Q: A tryptophan sits on a strand just after two glycines in this target, a NifU-like domain-containing protein from Bacillota.

The target sequence: MDRVQKYIENVLQPKIQGDGGWIEFDSLNGDELTVVFRGECSKCLILDRCIAWIKDEIKRDCKKNVNITAIRKKPYFQDV

The starting design, a 77-residue minibinder: SMSIEAALDQEAEKIVAEASEDLRPLVRAARDKEKEKVRAKGLSDAEMKKELRTFLYKLESAVNKNNREALEEMANS

Predicted complex (target, then binder):
Amino acid sequence: MDRVQKYIENVLQPKIQGDGGWIEFDSLNGDELTVVFRGECSKCLILDRCIAWIKDEIKRDCKKNVNITAIRKKPYFQDV
Amino acid sequence: SMSIEAALDQEAEKIVAEASEDLRPLVRAARDKEKEKVRAKGLSDAEMKKELRTFLYKLESAVNKNNREALEEMANS
Repeated sequence: MDRVQKYIENVLQPKIQGDGGWIEFDSLNGDELTVVFRGECSKCLILDRCIAWIKDEIKRDCKKNVNITAIRKKPYFQDV
Repeated sequence: SMSIEAALDQEAEKIVAEASEDLRPLVRAARDKEKEKVRAKGLSDAEMKKELRTFLYKLESAVNKNNREALEEMANS
């Protein structure tokens, strides 16, 4: 398992989950990271802010500069 | 709330349909266990919605990865 994948699953996802969202690793091809993202992080009102935060965390803790593409999925119960 | 639980059942059945046949009973057991747990907590509608969203994200993730161990943990916790 790649270091970036482990970091997303073990470090970032629990933090995002605590704020009511969800992130999953999808793929990493060179520096091109694709993630599945659901809901909103309470610290970020728009996806671009969340992506910038994720990129900075990966740079700091994994020593890697990634370009992130997010596949966005609708939160459950949006209509309830 | 009954409307939130009905929505949970609808979304969980979509996830069951995506699961391999041998995992489907575990997916349903995990759903049933989660319903039991949230009913016991006396949550507001907003709190229940948040908890059940997180549950469904975990359930979908476990199914997509064919992760029997995660499903068993969810069904028995």

What kind of evidence is there for comparing mutants?

A: The structures, and whether each swap strengthens or weakens binding, are computed predictions that no measurement has checked. Each mutant is made from the best binder so far, the parent, and compared with it.

Q: What comes of Lys49 to Met with Thr54 to Asn, in the binder's third helix?

A: The pair is expected to hurt. Neither the start nor this mutant has a reliable placement on the target, so contacts cannot say why. The start remains the parent.

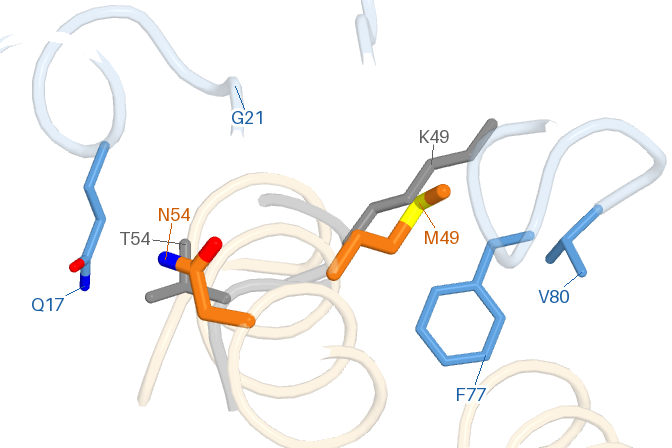
Lys49 to Met and Thr54 to Asn near target Gln17 and Phe77, with old side chains gray, new ones orange and target residues blue. Only one of the repeated predictions is pictured each time, with dashes for its possible hydrogen bonds; only those that persist from model to model count as bonds in the text.

Q: And Ala7 to Val in the first helix, with Lys58 to Tyr in the third?

A: Predicted binding is about level. Val7 rests against the target's Phe77 and Val80, while Tyr58 hydrogen-bonds to target Gln17 and lies against Trp22. These plausible contacts bring no clear advantage, and neither swap is kept.

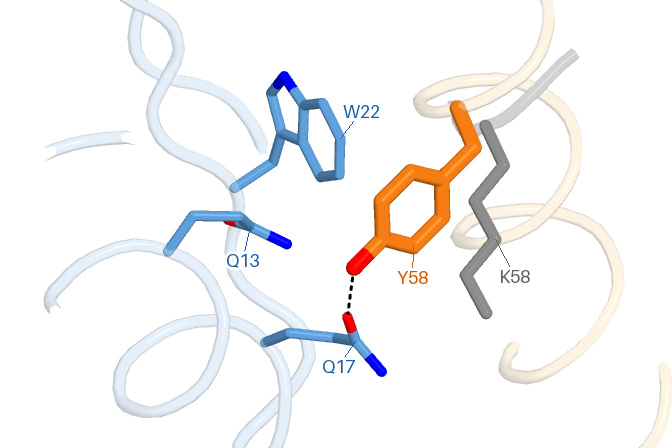
Lys58 to Tyr beside target Gln13, Gln17 and Trp22.

Q: What about Glu60 to Gln and Asn64 to Asp, further along the third helix?

A: These are expected to help. The binder now has a defined pose, with Gln60 against the target's loop residues Lys74 and Pro75, and Asp64 in a salt bridge with target Arg38. Pairing a new negative charge with that arginine may fix the helix in place, though neither swap is tested alone. Both carry forward.

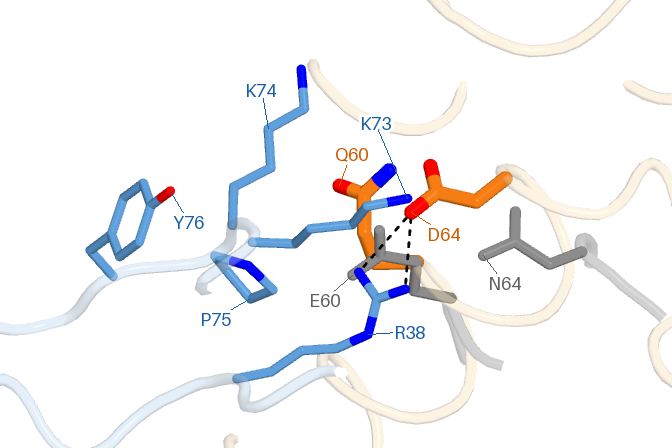
Glu60 to Gln and Asn64 to Asp with target Arg38, Lys74 and Pro75.

Q: How do Ala7 to Ile, Asp9 to Asn, Met48 to Lys and Thr54 to Ile fare together?

A: The set is expected to help, and all four enter the parent. Binder positions 7, 9 and 48 make no lasting target contact before or after. In the third helix, Thr54 only grazes the target's Gln17 and Trp22, whereas Ile54 settles against both and against Gly20. Binder Lys50 also gains contact with Gly20, while Tyr57 loses a hydrogen bond to that glycine's backbone. Better nonpolar packing by isoleucine is a reasonable explanation, but the other swaps may contribute.

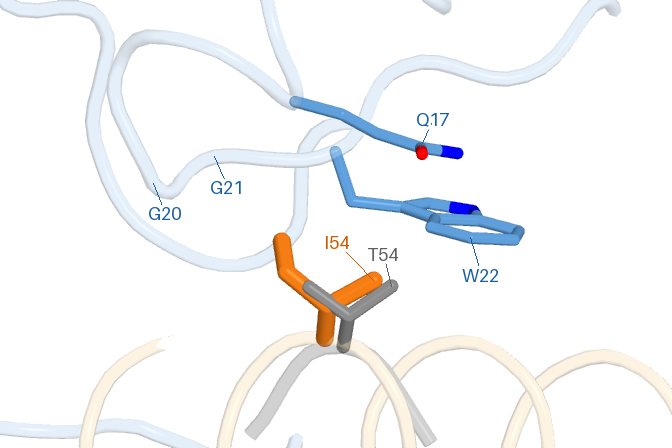
Thr54 to Ile among target Gln17, Gly20, Gly21 and Trp22.

Q: Suppose the swaps are Tyr57 to Phe and Asp64 to Asn?

A: That is expected to hurt badly, so the parent stays. Its Tyr57, in the third helix, nestles among the target's Gly21, Trp22, Arg38, Gly39, Pro75 and Phe77. The mutant has no dependable pose. It lacks both the tyrosine hydroxyl and the charge that pairs with Arg38, and either loss could matter.

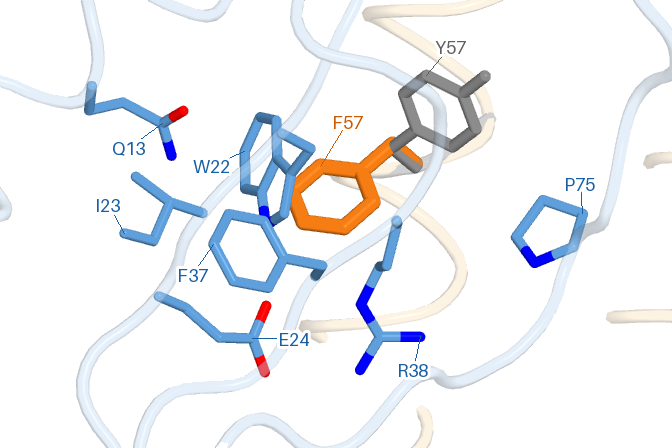
Tyr57 to Phe, overlaid on the parent's pose, near target Trp22, Arg38 and Pro75.

Q: What of Tyr57 to Glu with Lys58 to Leu?

A: A large loss is predicted, and both are dropped. The parent's Tyr57 and Lys58 each touch target Trp22, while the mutant's placement is uncertain. Glutamate puts a charge where a broad ring sat, which probably suits that surface poorly, although leucine may share the blame.

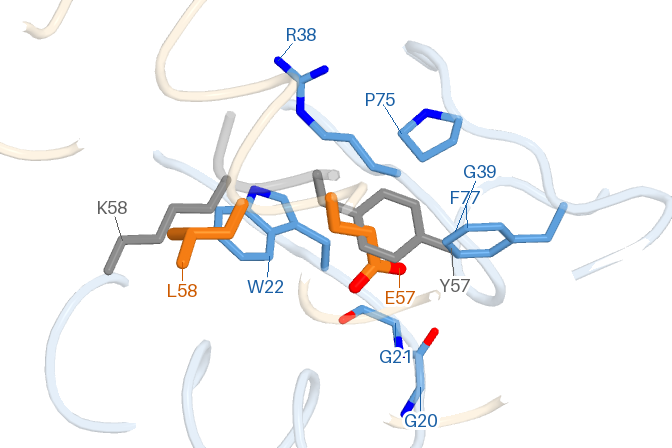
Tyr57 to Glu and Lys58 to Leu with target Trp22, Arg38 and Phe77.

Q: And Tyr57 to Leu with Asp64 to Glu?

A: This too is expected to hurt severely, leaving the parent in place. No trustworthy pose emerges. Leucine is nonpolar but lacks the flat ring, and glutamate keeps the charge but reaches further, so shape may matter as well as chemical class around target Arg38.

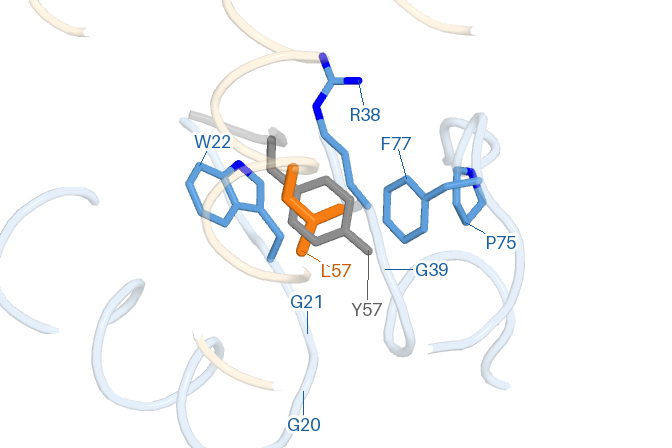
Tyr57 to Leu amid target Trp22, Arg38, Pro75 and Phe77.

Q: What happens with Lys50 to Arg and Ser61 to Asn, both in the third helix?

A: They are expected to hurt a great deal and are set aside. In the parent, Lys50 hydrogen-bonds to the backbone of target Gly18, and Ser61 to target Glu24. Both replacements can donate hydrogen bonds, yet the mutant cannot be placed with confidence. Their bulkier ends may fit these spots less well.

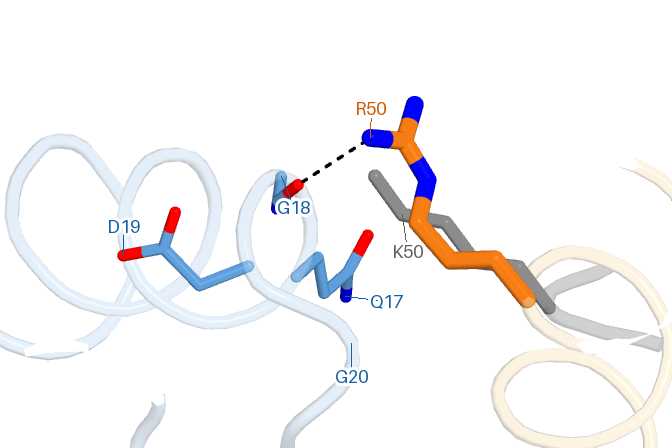
Lys50 to Arg beside target Gln17, Gly18, Asp19 and Gly20.

Q: How about Lys50 to Glu with Tyr57 to Arg?

A: Predicted binding falls sharply, and neither is kept. The pose is unresolved, so any reason is an inference. Glutamate's charged side chain cannot donate lysine's hydrogen bond to target Gly18, and arginine would bring a positive charge close to target Arg38.

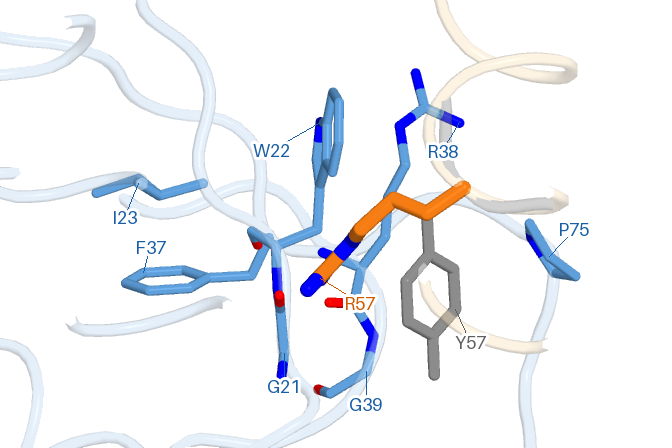
Tyr57 to Arg, overlaid on the parent's pose, near target Trp22, Arg38 and Pro75.

Q: What do Ile7 to Lys, Ser20 to Glu, Lys48 to Met and Ile54 to Thr do?

A: Together they are expected to hurt, so the parent stands. Lys7 just brushes target Val80, and binder position 48 and loop position 20 still have no steady partner on the target. Thr54 keeps contact with target Gln17 but gives up Gly20 and Trp22. That agrees with isoleucine being useful here, again without isolating it.

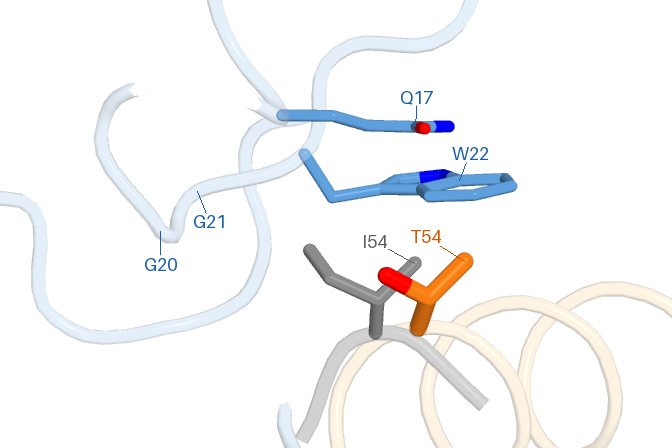
Ile54 to Thr with target Gln17, Gly20 and Trp22.

Q: And Ile54 to Lys alongside Tyr57 to Val?

A: This pair is expected to hurt heavily and is discarded. Lys54 hardly reaches target Gln17. Val57 still meets the target's Trp22, Arg38, Pro75 and Phe77, but not Gly21 or Gly39, and binder Lys50 loses its hold on target Gly18 and Gly20. Glycines have no side chain to offer, so the binder probably has to supply the right shape to reach their backbone.

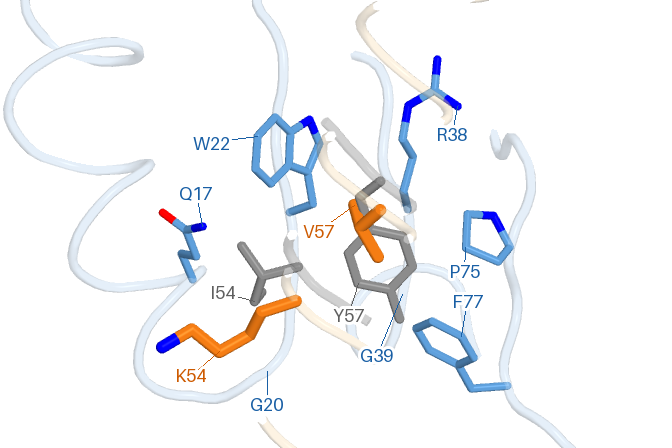
Tyr57 to Val and Ile54 to Lys with target Gln17, Trp22, Arg38 and Phe77.

Q: What is predicted for Arg53 to Phe with Gln60 to Glu?

A: A steep decline, so the parent is unchanged. Its third helix sets Arg53 against target Phe77 and Gln60 against target Lys74 and Pro75. A ring beside phenylalanine and an acid beside lysine sound complementary, but the mutant finds no convincing pose, and the contacts do not explain why.

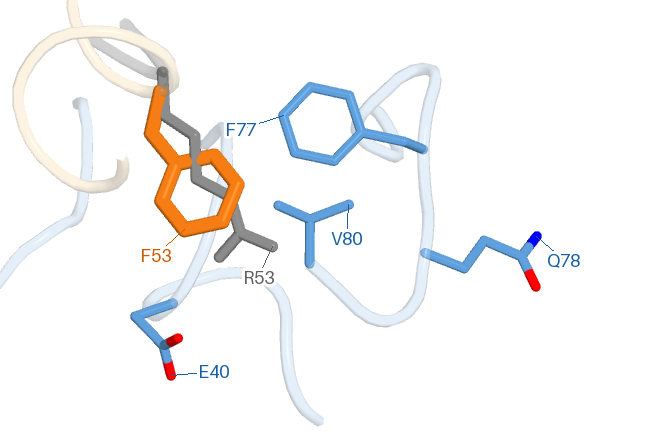
Arg53 to Phe near target Glu40, Phe77 and Val80.

Q: How does Ile54 to Tyr with Ser61 to Glu compare?

A: It is expected to hurt greatly and is not kept. Tyr54 touches target Gln17 but loses Gly20 and Trp22, and binder Lys50 comes away from target Gly18 and Gly20. Glu61 replaces serine's hydrogen bond to target Glu24 with a nearby like charge. Both an oversized ring and charge repulsion are plausible causes.

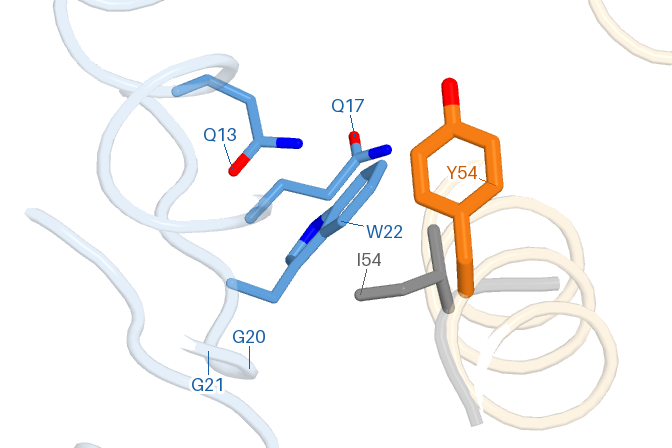
Ile54 to Tyr beside target Gln17, Gly20 and Trp22.

Q: What about Arg53 to Leu, Ile54 to Trp, Lys58 to Ile and Gln60 to Tyr?

A: The combination is expected to hurt badly, and the parent remains. All four original residues lie against the target, and with them replaced the binder has no clear placement. Making this face more hydrophobic apparently does not substitute for fit.

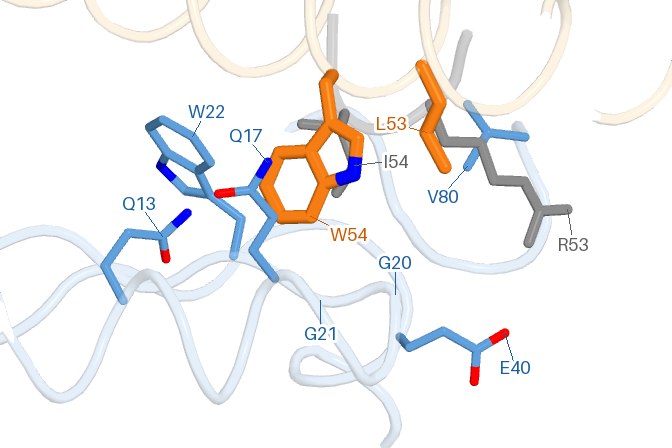
Ile54 to Trp and Arg53 to Leu with target Gln17, Trp22 and Glu40.

Q: And Ile4 to Pro with Leu8 to Phe, in the first helix?

A: These are expected to help, and both are adopted. Neither position has a steady target contact before or after. Elsewhere, binder Lys49 gains a salt bridge with target Asp79, while Lys50 stops resting on target Gly20. The swaps may adjust how the binder's helices sit together, but direct contacts do not account for the gain.

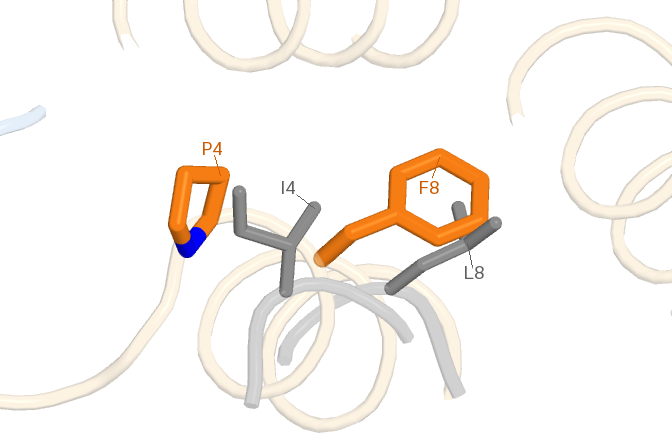
Ile4 to Pro and Leu8 to Phe, with no target residue near enough to draw.

Q: What follows from Glu18 to Asp with Lys58 to Phe?

A: They are expected to hurt severely, and neither is retained. The parent's Glu18, in the first helix, forms a salt bridge with target Lys74, and Lys58 lies along target Trp22. The mutant's pose is uncertain. Aspartate may be too short for the bridge. Phenylalanine could also fit poorly, though the earlier mutant carrying Tyr58 comes out level with its own parent, so a ring there is not clearly at fault.

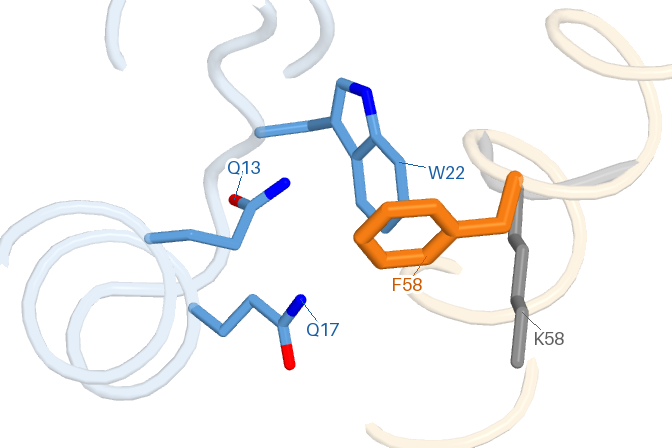
Lys58 to Phe, overlaid on the parent's pose, near target Gln13, Gln17 and Trp22.

Q: Which design is best overall?

A: The one carrying Pro4, Ile7, Phe8, Asn9, Lys48, Ile54, Gln60 and Asp64. It is predicted to bind far better than the start, with a confidently modelled interface.

Its sequence: SMSPEAIFNQEAEKIVAEASEDLRPLVRAARDKEKEKVRAKGLSDAEKKKELRIFLYKLQSAVDKNNREALEEMANS

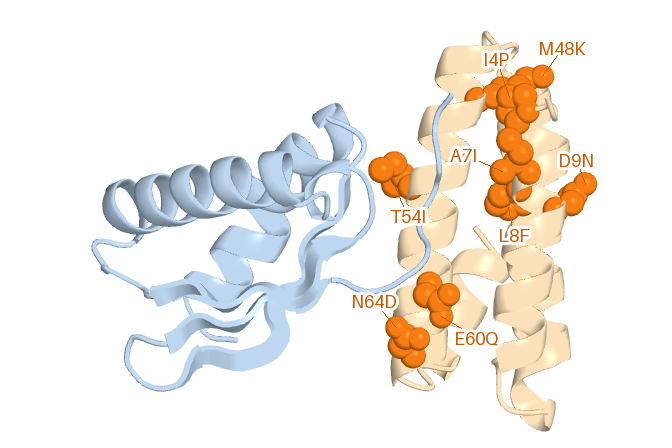
The whole final complex, with the target pale blue, the binder pale orange and side chains that differ from the start as orange spheres.

Q: So what does this target want from a binder?

A: The predictions favor a helix with a closely fitted centre and polar partners around it. At the centre, binder Ile54 supplies a branched nonpolar side chain for target Gln17, Gly20 and Trp22, and Tyr57 sets a ring among target Trp22, Arg38, Pro75 and Phe77. Every mutant replacing Tyr57 fares far worse, though each carries another swap. Binder Glu11, Arg53 and Leu56 also cover Phe77, Lys58 flanks Trp22, and neutral Gln60 meets target Lys74 and Pro75.

Around that centre, the binder's acidic Asp64 and Glu18 pair with target Arg38 and Lys74 respectively. Its basic Lys49 and Arg53 pair with target Asp79, Arg53 also with Glu40, and Lys65 with Glu24. Binder Lys50 and Ser61 hydrogen-bond to the target's Gly18 backbone and Glu24.

The predictions argue against polar or bulky aromatic residues at binder position 54, an acid facing target Glu24, and trading the polar contacts wholesale for hydrophobic ones. Even conservative swaps on this face deserve caution, since length and shape appear to count alongside charge.